# Designing a minibinder for a mixed polar and hydrophobic surface

A surface that mixes aromatic rings and methionines with charged side chains asks two things of a binder. It must cover the nonpolar groups closely, and it must give the polar groups either new partners or continued access to water. Such a site lies on the Activator of Hsp90 ATPase homologue 1/2-like C-terminal domain-containing protein from Carnobacteriaceae, approached here with a helical minibinder of 66 residues.

Target sequence: MLAEIKRSNDETVAEFHRDFPYPIEEVWTMLTDNDHLVKWFSELKIQELTEGGKLLFDMGNGSYEEMTITEVKIPTVWEFTWDENLIRFNLSENAEGTHLVLKEYMKEVTEHTARDIAGWHVCLDVISLLLANKTIENRQDKWEKVYPEYKKQLTK

Starting binder: MSEEERRRELRRAFRREILPLRGRKPVLPRLLGIGAYVALPEEDRRIVREVFLEVREEIEEERRRR

Folding the sequences together gives this model.
């Protein structure tokens, strides 16, 4: 399912909705446990899962770029900075399992924005496959299919 | 495309993105649109990180030499 993109003068928000037929604790672990997180985003590592804690981006040379965790409510909310943007996960229980909302809050739309939104789309697809114990294949093909849709939404 | 050609293209792209940024530290997630990055195979992601760090350092050194 494609994200809904909501634009205003001061802000653009990409909002994803996904349903997972799994308990909220299992989905939360996939998002926030480093051994699971690395499977859908290999460079990311949570240093401390708390407000004010750090989310690290491993640059591969012994250095890290740092993002700040701005909110944690276990097992429902995880929010962190993403350069000048903000990424927020919200989980809620329903009769069938877990509903996930991913939002990216952006102050500026650039030539890279559609690429970024398509990337989060692919991350969510990978999370779904991991929860189902399925093989993850060809992320680039997935990205190439959805990127044009987001580009159209942002250029009209 | 060869690894050398890919590195050259990345260097040009990162220089275009970083040179206008004065007084602000460039960070990889902003410059790539992270979605294109996460779709790449691990080896290509490594090349992207390496080239980004090289270009950022080169530009910082160039600015110190003024």
């Amino acid at each position: 399912m494609l994200a809904e993109i909501k634009r205003s003068n001061d802000e653009t928000v990409a909002e994803f909705h996904r349903d997972f037929p799994y308990p909220i604790e299992e989905v939360w672990t996939m998002l926030t446990d480093n051994d699971h997180l690395v499977k859908w985003f290999s460079e990311l590592k949570i240093q401390e899962l708390t407000e004010g804690g750090k989310l690290l981006f491993d640059m591969g040379n012994g250095s890290y770029e740092e993002m700040t965790i701005t909110e944690v409510k276990i097992p429902t909310v995880w929010e962190f900075t993403w350069d000048e943007n903000l990424i927020r996960f919200n989980l809620s229980e329903n009769a069938e399992g877990t509903h996930l909302v991913l939002k990216e809050y952006m102050k500026e739309v650039t030539e890279h924005t559609a690429r970024d939104i398509a990337g989060w789309h692919v991350c969510l697809d990978v999370i779904s496959l991991l929860l189902a114990n399925k093989t993850i294949e060809n992320r680039q093909d997935k990205w190439e299919k959805v990127y044009p849709e987001y580009k159209k939404q942002l250029t009209k | 495309m060869s690894e050398e050609e890919r590195r050259r293209e990345l260097r040009r792209a990162f220089r275009r993105e970083i040179l206008p940024l004065r007084g602000r530290k460039p960070v990889l997630p902003r410059l790539l649109g992270i979605g294109a990055y996460v779709a790449l195979p691990e080896e290509d992601r490594r090349i992207v990180r390496e080239v980004f760090l090289e270009v950022r350092e080169e530009i910082e050194e160039e600015r110190r030499r003024r």

All structures and outcomes here are computed predictions, untested by experiment. Each design makes substitutions in the binder and is compared with its parent, the best design so far.

## 1. Leucine 32 to serine and leucine 53 to phenylalanine

Leu32, in the binder's second helix, only grazes target His112 and Arg115. Leu53, in its third helix, rests against target Met59 and Asn61.

Predicted affinity decreases, and the starting design stays. Ser32 has no stable contact, while Phe53 keeps target Asn61 but loses Met59. Poorer packing on the methionine is a plausible cause, although this design cannot separate the two substitutions.

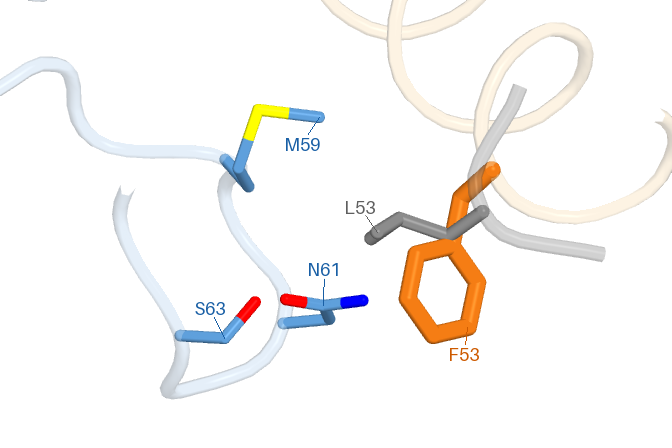
Leucine 53 to phenylalanine, with the old side chain in gray, the new one in orange, and target Met59, Asn61 and Ser63 in blue. The close-ups each come from a single predicted structure, whose polar contacts are dashed; the description keeps to bonds found in a majority of the models.

## 2. Valine 27 to threonine

Binder Val27 sits in the loop before the second helix and touches target Asp83.

The design ranks about the same and is not kept. Threonine, similar to valine in shape, adds a hydroxyl and forms a hydrogen bond to Asp83. That bond may do little more than replace those both groups would make with water.

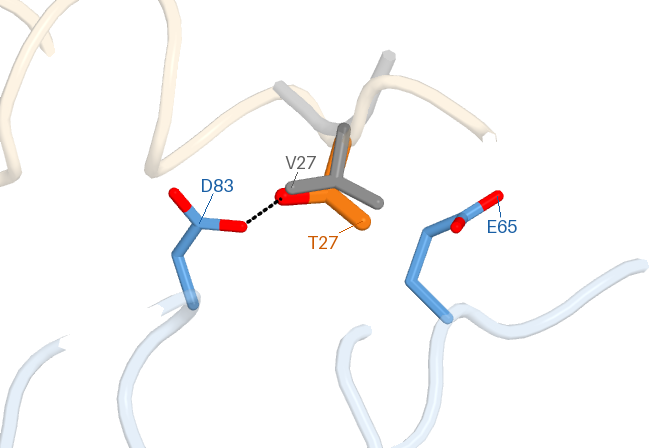
Valine 27 to threonine, beside target Glu65 and Asp83.

## 3. Valine 38 to alanine and arginine 45 to glutamate

Val38, in the binder's loop between the second and third helices, lies against target Phe41, Gly119 and Cys123. Binder Arg45, in the third helix, makes a hydrogen bond to target Ser42 and a salt bridge with Glu43, close to the target's like-charged Arg139.

Predicted affinity is far lower, and the binder can no longer be placed reliably. Alanine probably leaves a hydrophobic space underfilled, and glutamate would repel Glu43. Either or both could be responsible.

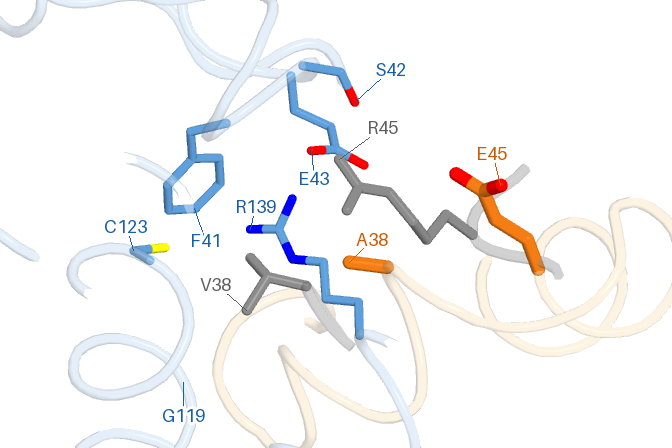
Valine 38 to alanine and arginine 45 to glutamate, with target Phe41, Ser42, Glu43, Gly119, Cys123 and Arg139.

## 4. Isoleucine 34 to leucine and leucine 53 to phenylalanine

The binder's loop residue Ile34 meets target Phe41, Phe57 and Trp82, and makes a backbone hydrogen bond to Asp116. Binder Leu53 contacts target Met59 and Asn61.

This design is predicted to bind worse, with a geometry too uncertain to interpret. Leucine's different branching may fit the aromatic rings less well, but Phe53, shared with design 1, could also account for the decline.

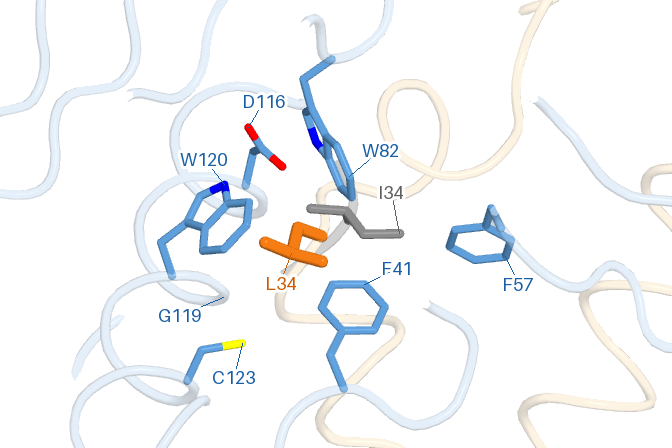
Isoleucine 34 to leucine, among target Phe41, Phe57, Trp82, Asp116 and Trp120.

## 5. Leucine 28 to tyrosine and alanine 39 to valine

Leu28, in the binder's second helix, covers target Phe57 and Met59. Binder Ala39, in the loop, touches target Trp143 and shares a backbone-to-backbone hydrogen bond with Gln140.

Predicted affinity is essentially unchanged, and neither substitution is kept. Tyr28 retains its partners and adds target Glu65. Val39 lies against target Val122, Arg139, Gln140 and Trp143, but lacks the bond to Gln140. Elsewhere, binder Val38 gains a backbone hydrogen bond to target Arg139, and binder Leu53 leaves target Asn61. The gains and losses may cancel.

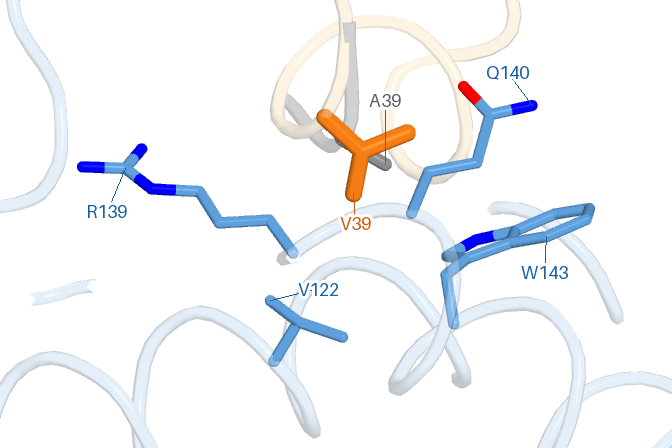
Alanine 39 to valine, with target Val122, Arg139, Gln140 and Trp143.

## 6. Arginine 45 to glutamine

Binder Arg45 engages target Ser42 and Glu43, near Arg139. Glutamine is also polar, but shorter and neutral.

The design ranks worse. Gln45 scarcely reaches Glu43, binder Ala39 loses its bond to target Gln140, and binder Leu53 loses target Asn61. Arginine's salt bridge and hydrogen bond appear to outweigh any repulsion from Arg139.

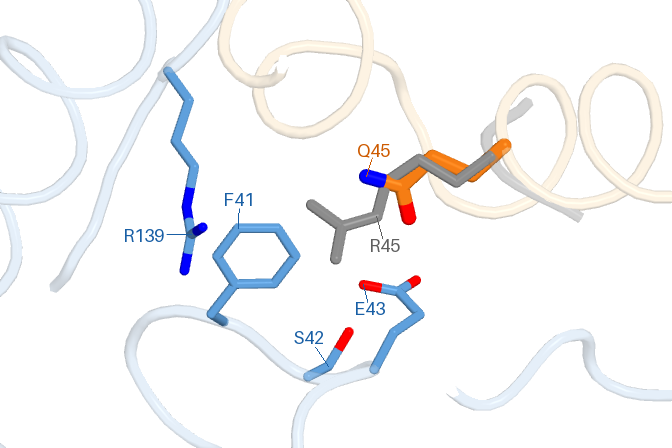
Arginine 45 to glutamine, near target Phe41, Ser42, Glu43 and Arg139.

## 7. Leucine 31 to isoleucine

Leu31, in the binder's second helix, makes a backbone hydrogen bond to target His112.

Predicted affinity holds steady, so the starting design remains. Ile31 only brushes His112, while binder Arg45 gains packing against target Glu43. The leucine side chain apparently offers little that its isomer cannot.

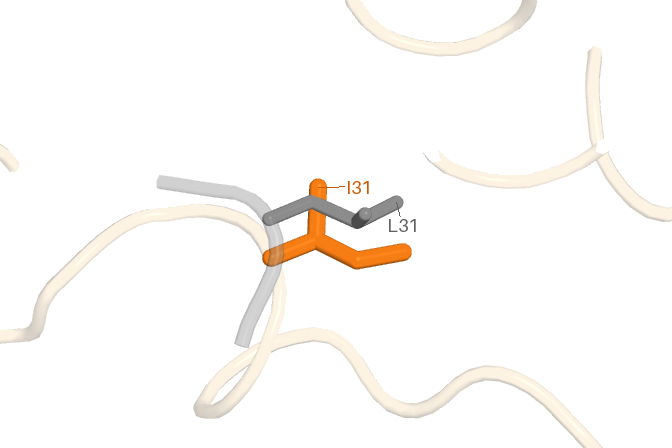
Leucine 31 to isoleucine, with no target residue near enough to be drawn.

## 8. Leucine 31 to threonine

The same binder leucine, with its backbone bond to target His112, now gives way to a smaller, polar residue.

The design ranks level with its parent and is set aside. Thr31 makes marginal contact with His112. Binder Ala39 gains contact with target Arg139, and binder Ile34 loses its backbone bond to target Asp116. Two neutral results suggest that position 31 contributes little to recognition.

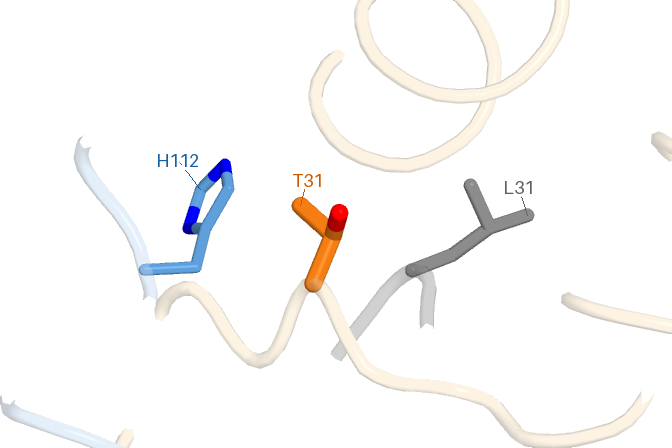
Leucine 31 to threonine, beside target His112.

## 9. Arginine 45 to methionine

Binder Arg45, the partner of target Ser42 and Glu43, is exchanged for a long, flexible, nonpolar side chain.

Predicted affinity decreases sharply, and no dependable bound arrangement emerges. Methionine cannot form the salt bridge or donate a side-chain hydrogen bond. Together with the milder loss for glutamine, this suggests that both charge and hydrogen bonding matter here.

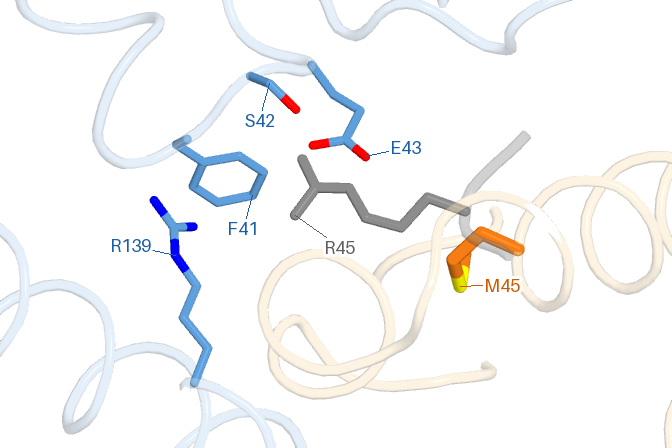
Arginine 45 to methionine, near target Phe41, Ser42, Glu43 and Arg139.

## 10. Proline 29 to isoleucine and leucine 32 to tyrosine

Both positions lie in the binder's second helix. Pro29 sits against target Phe57 and Trp82, while binder Leu32 skims target His112 and Arg115.

Predicted affinity increases, and this becomes the best design so far. Ile29 keeps both aromatic partners and extends to target Met67 and Asp83. Binder Leu28 and Ile29 now make backbone hydrogen bonds to target Glu65, which gives up its salt bridge with binder Arg56. Tyr32 hardly meets His112.

Unlike proline, isoleucine has a backbone NH, and such groups at the start of a helix suit a carboxylate. This makes position 29 the likelier source of the gain, but neither substitution is tested alone.

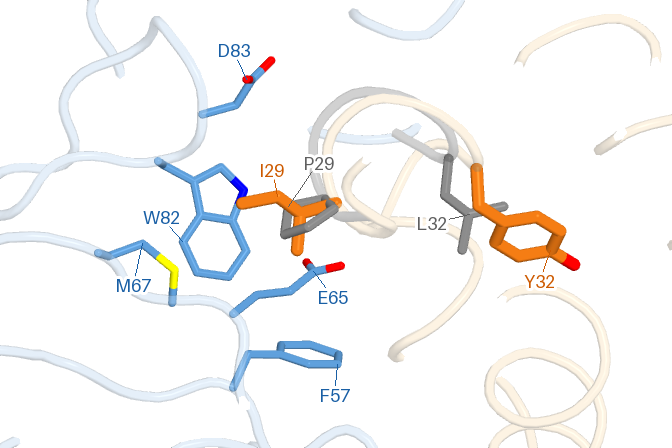
Proline 29 to isoleucine and leucine 32 to tyrosine, with target Phe57, Glu65, Met67, Trp82 and Asp83.

## 11. Leucine 28 to histidine and arginine 45 to glutamate

Binder Leu28 now combines packing against target Phe57 and Met59 with its backbone bond to Glu65. Binder Arg45 still holds target Ser42 and Glu43.

The design is predicted to bind far worse, and its placement is uncertain. Charge reversal beside Glu43 is a likely cause, given the other results at position 45. A polar histidine on the hydrophobic patch may add to the loss.

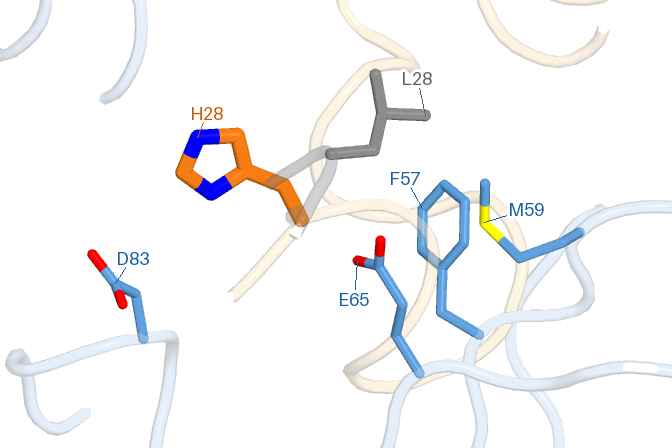
Leucine 28 to histidine, overlaid on the earlier design's pose, with target Phe57, Met59, Glu65 and Asp83.

## 12. Arginine 30 to serine and alanine 39 to glutamate

Arg30, in the binder's second helix, forms salt bridges with target Asp83 and Glu84. Binder Ala39 touches target Trp143 and bonds to the backbone of Gln140.

Predicted affinity is lower. Ser30 still touches Asp83, but the salt bridges are gone. Glu39 pairs with target Arg139 and contacts Val122 and Trp143, yet loses the Gln140 bond, while binder Val38 leaves target Cys123. The new ion pair seems not to repay these losses, though the blame cannot be divided between the substitutions.

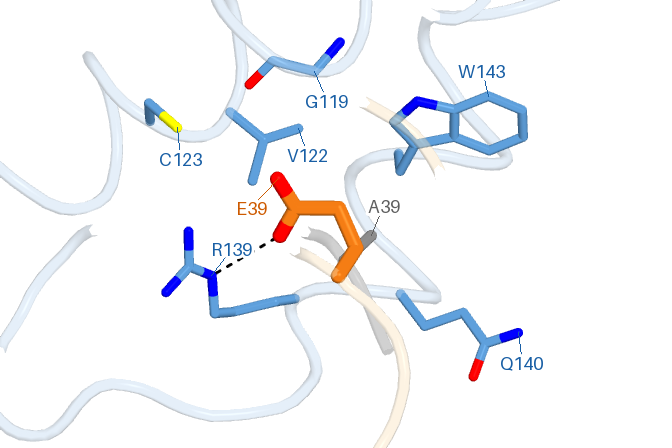
Alanine 39 to glutamate, among target Val122, Cys123, Arg139, Gln140 and Trp143.

## 13. Leucine 53 to phenylalanine

Binder Leu53, resting on target Met59 and Asn61, is this time changed alone.

The design ranks worse. As in design 1, Phe53 keeps Asn61 and loses Met59. The rigid ring probably cannot follow the methionine as closely as leucine does, which may also explain part of the decline in designs 1 and 4.

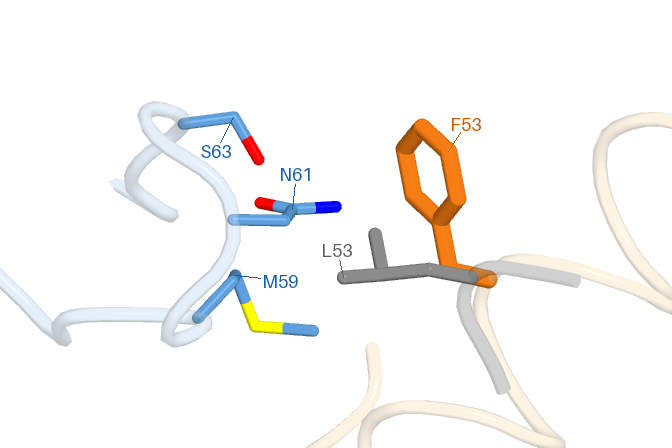
Leucine 53 to phenylalanine, beside target Met59, Asn61 and Ser63.

## 14. Alanine 39 to valine

Binder Ala39 offers a methyl group to target Trp143 and a backbone hydrogen bond to Gln140.

There is no appreciable change in predicted affinity, and alanine stays. Val39 again spreads over target Val122, Arg139, Gln140 and Trp143 without the backbone bond, and binder Arg45 loses its packing against target Glu43. Broader contact seems only to balance what is given up.

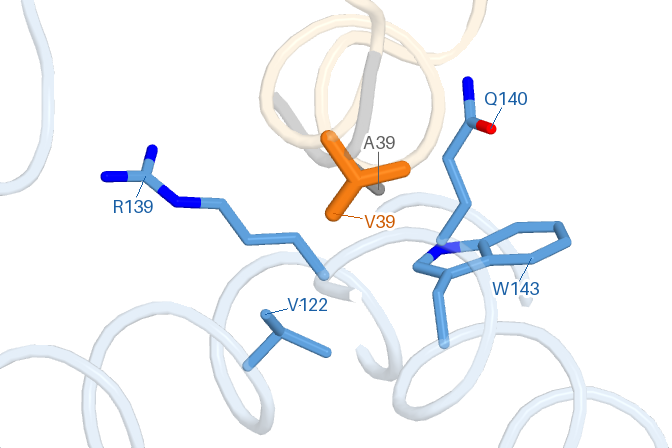
Alanine 39 to valine, with target Val122, Arg139, Gln140 and Trp143.

## 15. Valine 27 to threonine

In the best design so far, binder Val27 lies against target Glu65, whereas in the starting design it touches Asp83.

Predicted affinity is higher, and Thr27 is carried forward. It also lies against Glu65, so the contacts do not explain the gain. A hydroxyl may be better suited to this new polar setting. The same substitution is neutral in design 2, so its value appears to depend on the surrounding sequence.

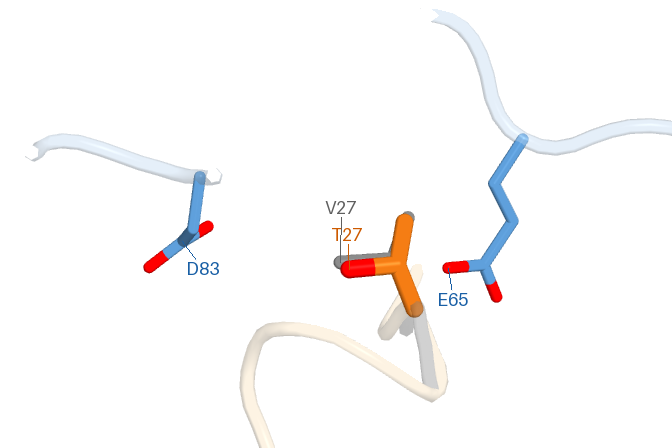
Valine 27 to threonine, near target Glu65 and Asp83.

## 16. Glycine 35 to histidine and tyrosine 37 to glutamine

In the binder's loop, Gly35 now makes a backbone hydrogen bond to target Asp116. Binder Tyr37 leans on target Phe57 and Glu43 and hydrogen-bonds to the latter.

The pair is predicted to bind worse. His35 touches target Trp143 but lacks the Asp116 bond. Gln37 contacts target Phe41, Glu43 and Phe57 without the hydrogen bond, and binder Ile34 loses target Trp82. A new bond from binder Glu17 to target His112 does not appear to compensate. The loop may need glycine's conformational freedom, tyrosine's ring and hydroxyl, or both.

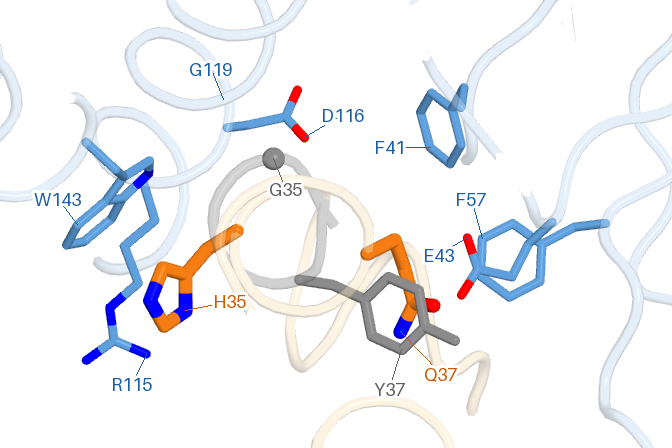
Glycine 35 to histidine and tyrosine 37 to glutamine, with target Phe41, Glu43, Phe57, Asp116 and Trp143.

## 17. Alanine 36 to glutamine

Binder Ala36, in the same loop, rests against target Trp143.

The design ranks much like its parent and is not kept. Gln36 touches the same tryptophan and finds no new partner, so its extra length seems tolerated but unused. Binder Leu31 loses its backbone bond to target His112, while binder Glu42 is no longer close to the like-charged target Glu43.

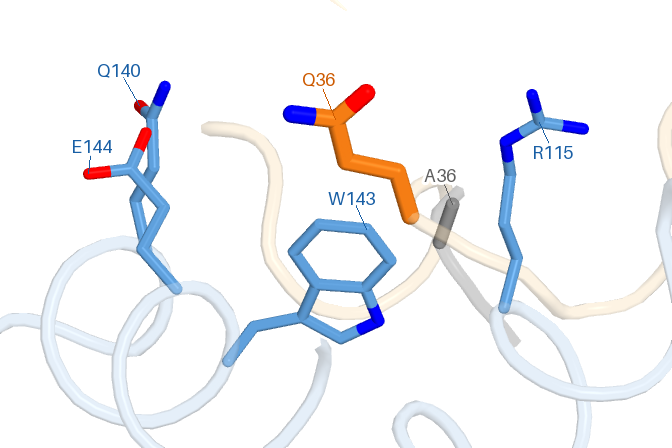
Alanine 36 to glutamine, near target Arg115, Gln140, Trp143 and Glu144.

## 18. Alanine 36 to aspartate

Binder Ala36, against target Trp143, is now replaced by a short acidic residue.

The design is predicted to bind better, and Asp36 is kept. It retains the Trp143 contact, binder Tyr37 gains target Phe41, and binder Glu17 is no longer near the like-charged target Glu111. Since neutral glutamine brings no gain, attraction to nearby target Arg115 is a possible reason, although no salt bridge is seen.

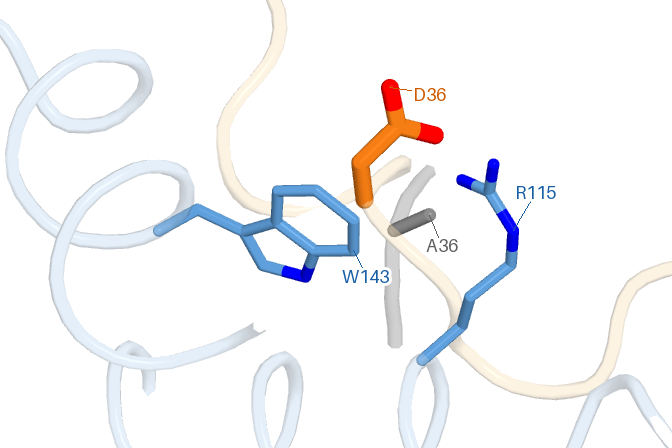
Alanine 36 to aspartate, beside target Arg115 and Trp143.

## The final design

Design 18 is the best overall and ranks far better than the start. It carries proline 29 to isoleucine, leucine 32 to tyrosine, valine 27 to threonine and alanine 36 to aspartate.

Final binder: MSEEERRRELRRAFRREILPLRGRKPTLIRLYGIGDYVALPEEDRRIVREVFLEVREEIEEERRRR

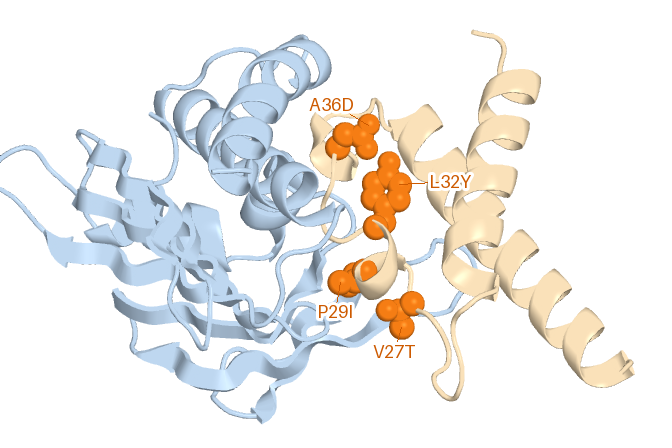
The whole final complex, with the target in pale blue, the binder in pale orange, and side chains that differ from the start as orange spheres.

## What this target wants from a binder

The predictions favor aliphatic side chains over the target's patch of Phe57, Met59, Met67 and Trp82, supplied by binder Leu28, Ile29 and Leu53. The higher-ranking designs also offer backbone hydrogen bonds from positions 28 and 29 to target Glu65, and in that setting threonine is preferred to valine at 27.

In the binder's loop, the favored arrangement sets hydrophobic Ile34, Tyr37 and Val38 around target Phe41, with backbone bonds from the loop to target Asp116, Arg139, Gln140 and Trp143. It keeps glycine at 35 and a small residue at 39, and places aspartate at 36. The evidence for positions 34, 35, 37 and 38, as for 28, 29 and 30, comes only from paired substitutions.

The clearest predicted preference is for a positive hydrogen-bond donor, arginine, at binder position 45, facing target Ser42 and Glu43. The predictions argue against neutralizing or reversing that charge, against phenylalanine at 53, and, more tentatively, against giving up the loop's packing and hydrogen bonds for new side-chain contacts.